Designing a nanobody against a Pseudonocardia anti-sigma factor antagonist

The starting design is a nanobody of 118 residues that sets all three of its binding loops against a largely helical, hydrophobic face of an anti-sigma factor antagonist from Pseudonocardia. The structures and the changes in binding described here all come from computation, and none has been measured.

Target sequence: MTISSSGSPSGSICVSAVHRPSPGVVVLDLTGELDIATTPSVAACIDEVAADGIEHLVLDVRDVSFMASSGVGLLFGLLNRDGIAAVHLVGVHRNDQVRRVLDVSGLRLLFPDHGSVEDALA

Starting nanobody: QVQLVESGGGLVQAGGSLRLSCAASRSDFIVLLMGWYRQAPGKQRELVADINLIGTTKYADSVKGRFTIARDNAKNTAYLQMNSLKPEDTAVYYCNATIFIDQMVDLWGQGTQVTVSS

Co-folded model of the target and the binder:
Amino acid sequence: MTISSSGSPSGSICVSAVHRPSPGVVVLDLTGELDIATTPSVAACIDEVAADGIEHLVLDVRDVSFMASSGVGLLFGLLNRDGIAAVHLVGVHRNDQVRRVLDVSGLRLLFPDHGSVEDALA
Amino acid sequence: QVQLVESGGGLVQAGGSLRLSCAASRSDFIVLLMGWYRQAPGKQRELVADINLIGTTKYADSVKGRFTIARDNAKNTAYLQMNSLKPEDTAVYYCNATIFIDQMVDLWGQGTQVTVSS
């Protein structure tokens, strides 16, 4: 089952879609830049979808063009987030800037990166 | 501009200990990686230890088991505990950090002398 975000105005939105392919699994499609202007709305979306607890949160970053320090801070804050059993990334390989930032910080080691949502959930 | 503030060097007898610290002067960025390099006279600068944002450490073989690096992310500060010091540890120790707002920038401290007498 897939649910699109209904509150997504154009221009400043980083979360372009929300999908629920199975119980306990939420996929957020992220687009554009993860920076100080967009990260608060991504964080709010995560808080909303995880309010009653979820097993897997998948952040699809294939269409993320850029990640600033606020995006790194968002991901770092998810490592021990109550209500989410596991966090996955999809598509980090697709963007050298995002990949390099995650590699230097070490976050790549803590968030498994997958080529597809299907692989993340296998 | 962002600067690295170093402290903790000096003169110590072989077998002794020193603790170096390195702090970034501002907190409006994330420090992705912090560490120390050292350079003895006539030698190339070499990595001593570094630590990334999540706490993963790397050490030069010559210091493993004797040196410990740690960081306090809230203060953008790293610490290098140097135990069982040897005369061959004598060098200028330079703090290095990779900071990040929207691009990575490598910063170097001014260096601090560590001298280990036999």

Residues are numbered sequentially along each chain, with no antibody numbering scheme. In CDR1, the binder's I30 lies on the target's S69 and V72, and L32 on V104 and S105. In CDR2, N52 touches the target's S105, while L53 and I54 both lean on F76 and form backbone hydrogen bonds with S105. I54 also reaches the target's G106, L107 and L110. In CDR3, F100 covers the target's M67, A68, S69, V72 and V101, I101 hydrogen bonds to S69, D102 rests on F66, and M104 lies across R100, V101 and V104.

Every edit is made in the binder. Each candidate is compared with the parent, the best design up to that point.

The first candidate is T56→I + T98→I, and predicted affinity increases. T98 only grazes the target's V104, whereas I98 packs against it, as suits a hydrocarbon side chain meeting a valine. Position 56 brushes the target's L109 both before and after, and the binder's I54 loses its backbone hydrogen bond to S105. The new packing is a plausible source of the gain, but the edits are not tested apart. Both pass into the new parent.

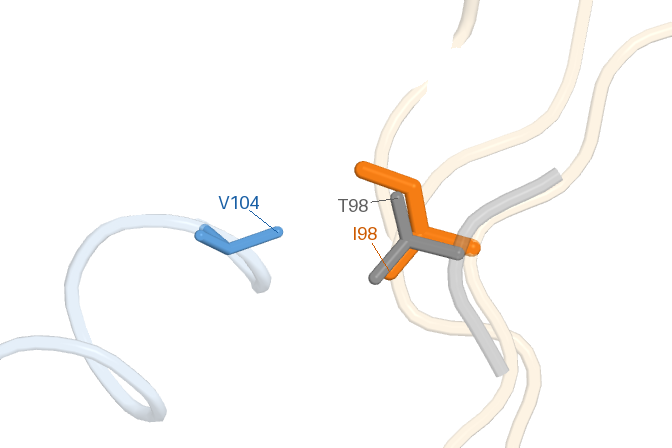
T98→I beside the target's V104, with the old side chain in gray, the new one in orange and target residues in blue. The close-ups each come from a single predicted structure, whose polar contacts are dashed; the discussion ignores those that don't recur across predictions.

With L32→Y + M104→Q, predicted affinity decreases sharply. In the parent, both residues contact the target's V104, with L32 also on S105 and M104 on R100 and V101. The candidate has no reliable docked structure, so its contacts cannot be read. A tyrosine ring may crowd the interface, or glutamine may cover it poorly. The parent stays.

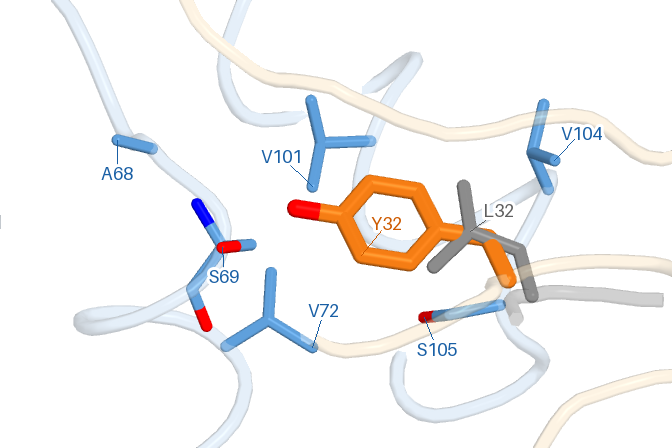
L32→Y near the target's S69, V72, V104 and S105.

L32→S + I54→T + I98→M brings a large decrease in predicted affinity, and the binder can no longer be placed with confidence. Small hydroxyl-bearing residues replace the leucine on the target's V104 and S105 and the isoleucine against F76, L107 and L110, while a flexible methionine replaces the isoleucine on V104. Lost hydrophobic cover is a reasonable guess, though no one edit can be blamed.

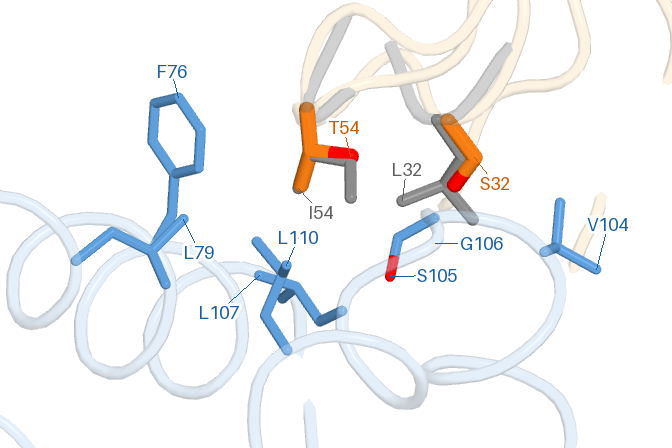
I54→T and L32→S laid onto the parent's pose, with the target's F76, V104, S105, L107 and L110.

For L32→I + L53→F + I54→L, predicted affinity again decreases steeply, with no dependable pose. All three positions remain hydrophobic, but the side chains that meet the target's F76, V104 and S105 change in branching or bulk. This suggests that shape matters on this surface as well as greasiness.

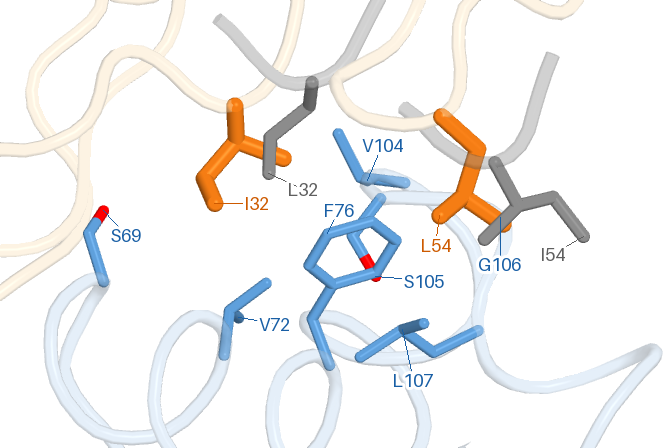
I54→L and L32→I near the target's F76, V104, S105 and L107.

D102→N leaves predicted affinity essentially unchanged. Asparagine rests on the target's F66 just as aspartate does. The two have nearly the same shape, so the negative charge appears to contribute little here. The parent keeps D102.

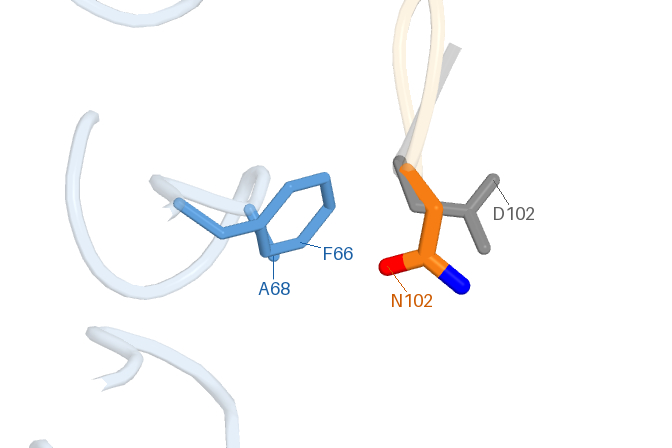
D102→N beside the target's F66 and A68.

Next is N52→Y + I54→V + M104→Y, for which predicted affinity decreases greatly. Aromatic rings replace the small asparagine on the target's S105 and the pliable methionine on R100, V101 and V104, and the side chain facing F76 is shortened. No trustworthy complex emerges. The rings may be hard to accommodate, but this candidate cannot separate the three effects.

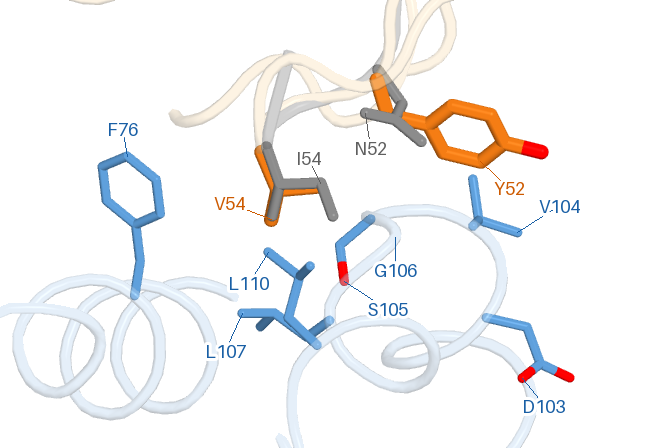
I54→V and N52→Y near the target's F76, S105, G106 and L107.

Under the single edit L53→E, predicted affinity decreases heavily and the pose becomes uncertain. L53 normally packs against the target's F76 and S105 while its backbone bonds to S105. Glutamate would bring a carboxylate up to the face of a phenylalanine, and the cost of stripping water from that charge is a likely cause.

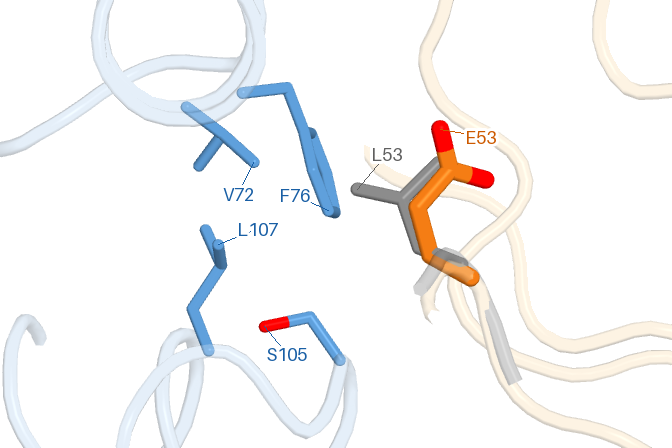
L53→E among the target's V72, F76, S105 and L107.

N52→R + L53→Q + F100→N holds predicted affinity about level, although the contacts shift considerably. R52 stays on the target's S105, adds G106 and hydrogen bonds to the backbone of D103. Q53 gives up F76 and the backbone bond to S105, but packs on S69, V72 and S105 and bonds to the backbone of S69. N100 leaves the phenylalanine's patch around the target's V72 and V101 to touch F66 and bond to the backbone of M67. CDR1 adjusts too, with I30 trading its packing for a backbone hydrogen bond to S69.

New polar contacts seem to offset the lost packing. In this company, position 53 accepts a neutral amide, which supports charge as the trouble with glutamate. None of these edits is carried forward.

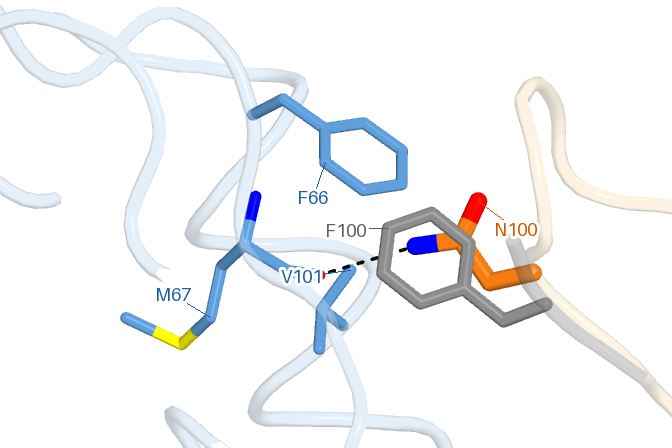
F100→N with the target's F66, M67 and V101, the parent laid onto the candidate's pose.

I30→S + N52→Y produces a marked decrease in predicted affinity. S30 scarcely reaches the target's S69 and V72, where isoleucine packs. Y52 extends the asparagine's contact with S105 to V104 and G106, but its neighbor L53 loses the backbone hydrogen bond to S105. The ring may be pushing CDR2 out of place while CDR1 loosens. A side chain can gain contacts in a design that fares worse overall.

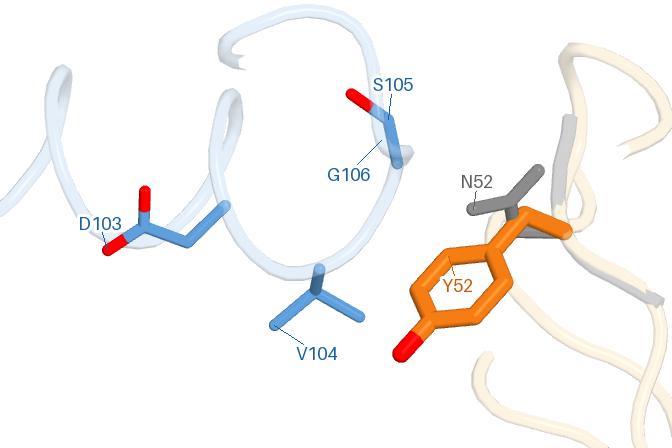
N52→Y against the target's D103, V104, S105 and G106.

Predicted affinity decreases severely for L53→D + I54→L, which has no credible pose. Both parent residues lie on the target's F76, and I54 also meets G106, L107 and L110. Aspartate probably suffers as glutamate does at position 53. Leucine at 54 has now appeared in two poorly scoring candidates, but always with other edits.

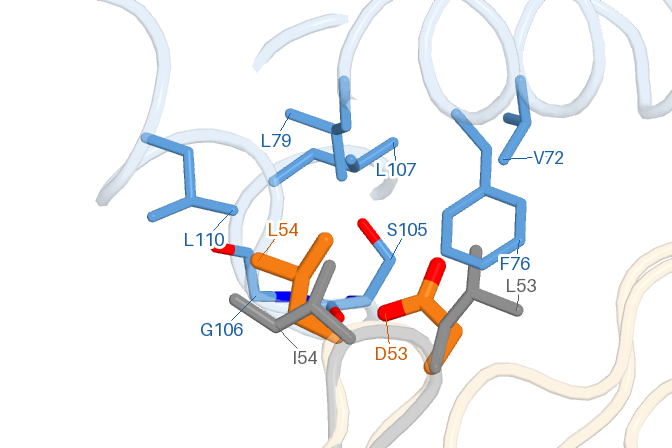
I54→L and L53→D laid onto the parent's pose, near the target's F76, S105, L107 and L110.

F100→M makes little difference to predicted affinity. Methionine keeps the contacts with the target's A68 and V101 and drops those with S69 and V72. An aromatic ring therefore seems dispensable here, although the parent retains it.

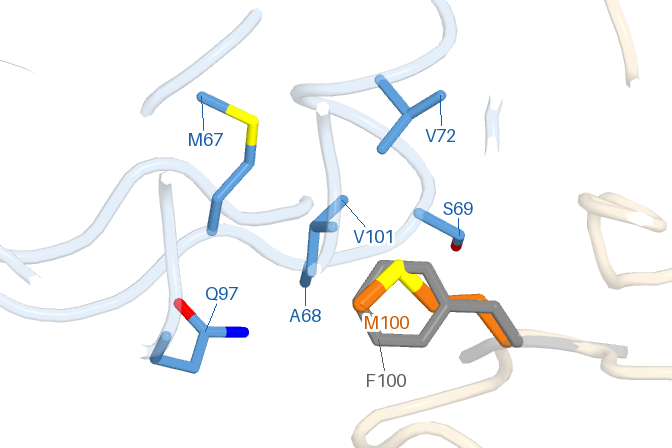
F100→M near the target's A68, S69, V72 and V101.

When I54→V is made alone, predicted affinity increases. Valine keeps isoleucine's contacts with the target's F76, G106, L107 and L110, and the backbone hydrogen bond to S105 returns. One carbon shorter but still branched at the beta carbon, it may let the loop settle closer. This candidate becomes the parent. The result also suggests that the tyrosines caused the loss in N52→Y + I54→V + M104→Y.

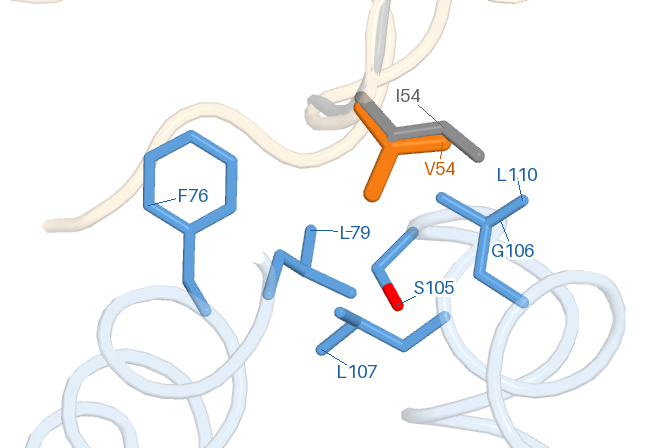
I54→V among the target's F76, S105, G106, L107 and L110.

On this parent, I30→S by itself decreases predicted affinity. Serine hydrogen bonds to the backbone of the target's S69 and still touches V72, but no longer packs on S69. The binder's F100 picks up a contact with M67. These gains apparently do not replace isoleucine's hydrophobic bulk, so I30 stays. The decrease is milder than for I30→S + N52→Y, hinting that the tyrosine added to that loss, though the parents differ.

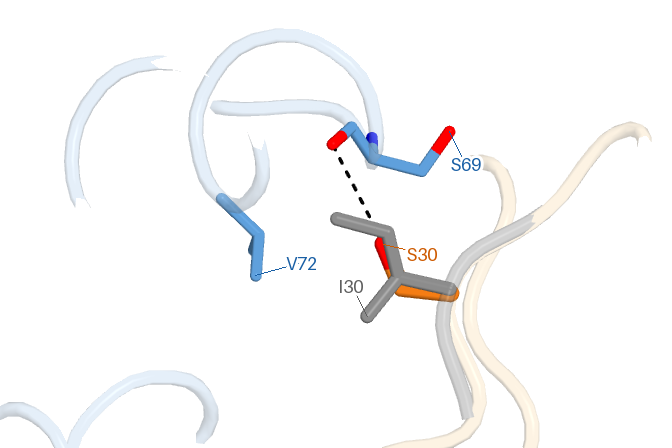
I30→S beside the target's S69 and V72, the parent laid onto the candidate's pose.

With N52→T + D102→N + M104→E, predicted affinity barely moves. T52 adds the target's G106 to its contact with S105, while N102 only skims F66. E104 exchanges methionine's packing on R100, V101 and V104 for a salt bridge with R100. Elsewhere, the binder's L32 gains the target's S69 and V72 as F100 loses them, and I30 leaves V72 and forms a backbone bond to S69. Gains and losses seem to cancel, and the parent is unchanged.

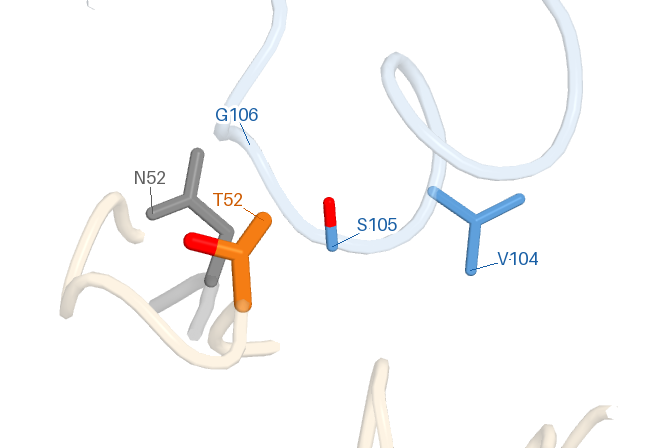
N52→T beside the target's V104, S105 and G106.

F100→L likewise gives about the same predicted affinity. Leucine holds the target's A68, S69 and V101 but not V72. The binder's L33 gains V104, while I101 loses its backbone bond to S69 and D102 its contact with F66. Position 100 appears to accept several hydrophobic shapes, with no advantage over the phenylalanine that stays.

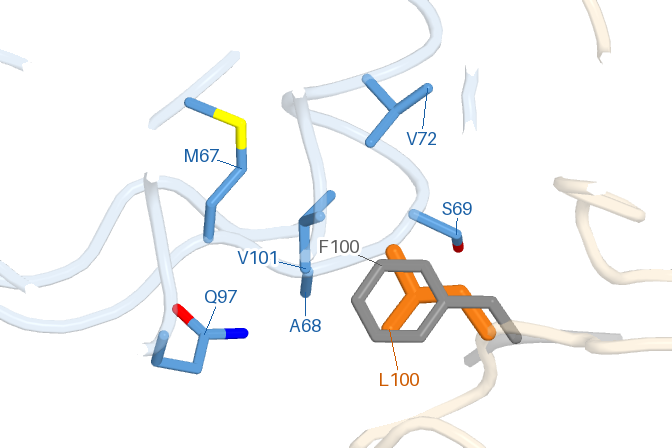
F100→L near the target's A68, S69, V72 and V101.

After I101→E, predicted affinity remains much as it was. Either residue bonds to the target's S69 backbone to backbone, an interaction that does not use the side chain. That probably explains why so drastic a chemical change matters so little. The edit is not kept.

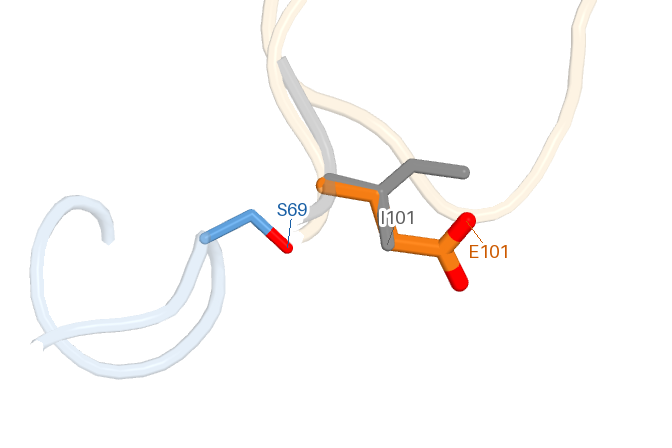
I101→E beside the target's S69.

I30→D causes predicted affinity to decrease sharply, leaving no convincing docked structure. Isoleucine packs on the target's S69 and V72, and aspartate is both less able to cover that surface and costly to bury against it. Together with the serine result, this points to a preference for a hydrophobic residue at position 30.

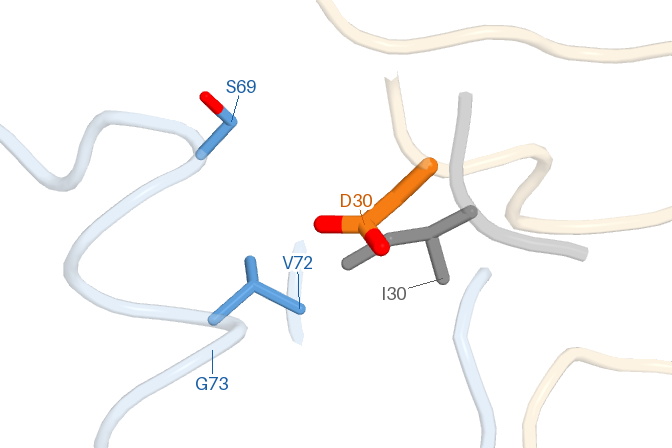
I30→D near the target's S69, V72 and G73.

For L32→E + N52→T + M104→E, predicted affinity increases. E32 keeps leucine's contacts with the target's V104 and S105, extends to S69 and V72, and hydrogen bonds to S69. As before, T52 touches S105 and G106, and E104 swaps packing for a salt bridge with R100. The binder's I30 gains G73 and a backbone bond to S69, and L33 gains V104. F100 loses its packing on S69 and V72, and I101 its backbone bond to S69.

N52→T + D102→N + M104→E changed little on the same parent, and D102→N alone was neutral, so L32→E is the likeliest source of the gain, although it is never tested alone. Glutamate's carbon chain can lie along hydrophobic surface while its tip finds a polar partner, a combination that tyrosine, serine and isoleucine may be unable to reproduce here. All three edits enter the parent.

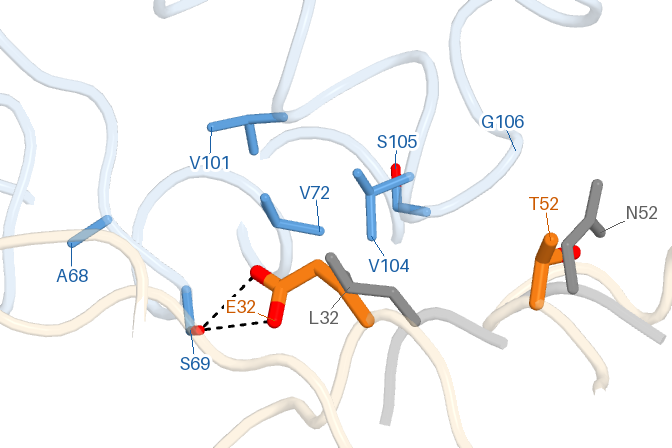
L32→E and N52→T with the target's S69, V72, V104, S105 and G106.

I99→H leads to a large decrease in predicted affinity, and the binder's placement becomes unreliable. I99 makes only glancing contact with the target's S69, so the interface does not explain the loss. It may help hold CDR3 in shape. The parent stays.

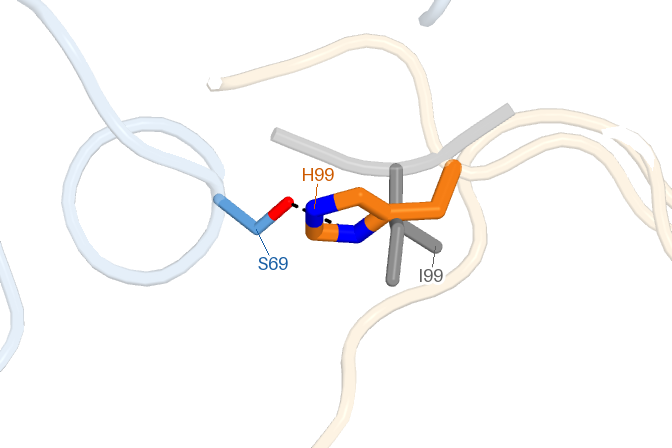
I99→H near the target's S69.

The best design overall carries L32→E + N52→T + I54→V + T56→I + T98→I + M104→E. Its predicted affinity is far higher than that of the starting design, and its interface is modelled with confidence. In this model, I56 packs on the target's L109, and F100 lies on F66, A68, R100, V101 and V104 while hydrogen bonding to S69 through the backbone.

Final nanobody: QVQLVESGGGLVQAGGSLRLSCAASRSDFIVELMGWYRQAPGKQRELVADITLVGITKYADSVKGRFTIARDNAKNTAYLQMNSLKPEDTAVYYCNAIIFIDQEVDLWGQGTQVTVSS

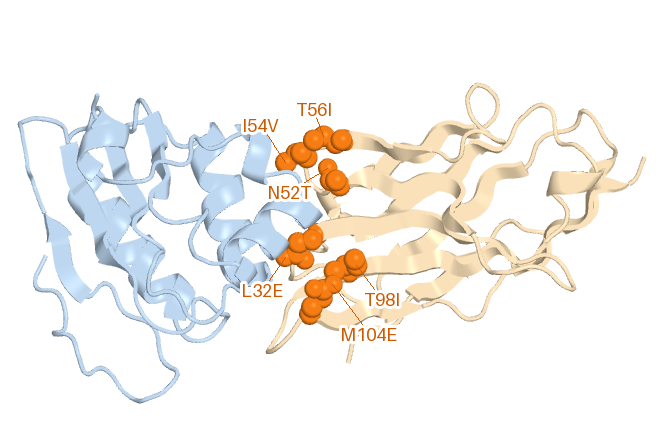
The final complex, with the target in pale blue, the binder in pale orange and side chains that differ from the start as orange spheres.

The predictions favor a binder that fits the target's hydrophobic patches closely and pairs its polar groups with definite partners. CDR2 does best with leucine at 53 and a compact valine at 54 against the target's F76, with V54 reaching L107 and L110 and both backbones bonded to S105. Isoleucine suits position 30, on the target's S69 and V72, and is favored as a pair at 56 and 98, beside L109 and V104. Glutamate at 32 reaching the target's S69, a small threonine at 52 and glutamate at 104 facing R100 are favored as a set. Binder positions 100, 101 and 102 tolerate the substitutions tried.

The predictions argue against acidic residues at binder positions 30 and 53, serine at 30 and histidine at 99. They also disfavor tyrosine at 52 and leucine at 54, though only on evidence from combined edits. Charge is favored where the target offers it a hydrogen bond or a salt bridge, and is best kept off the hydrophobic face around the target's F76.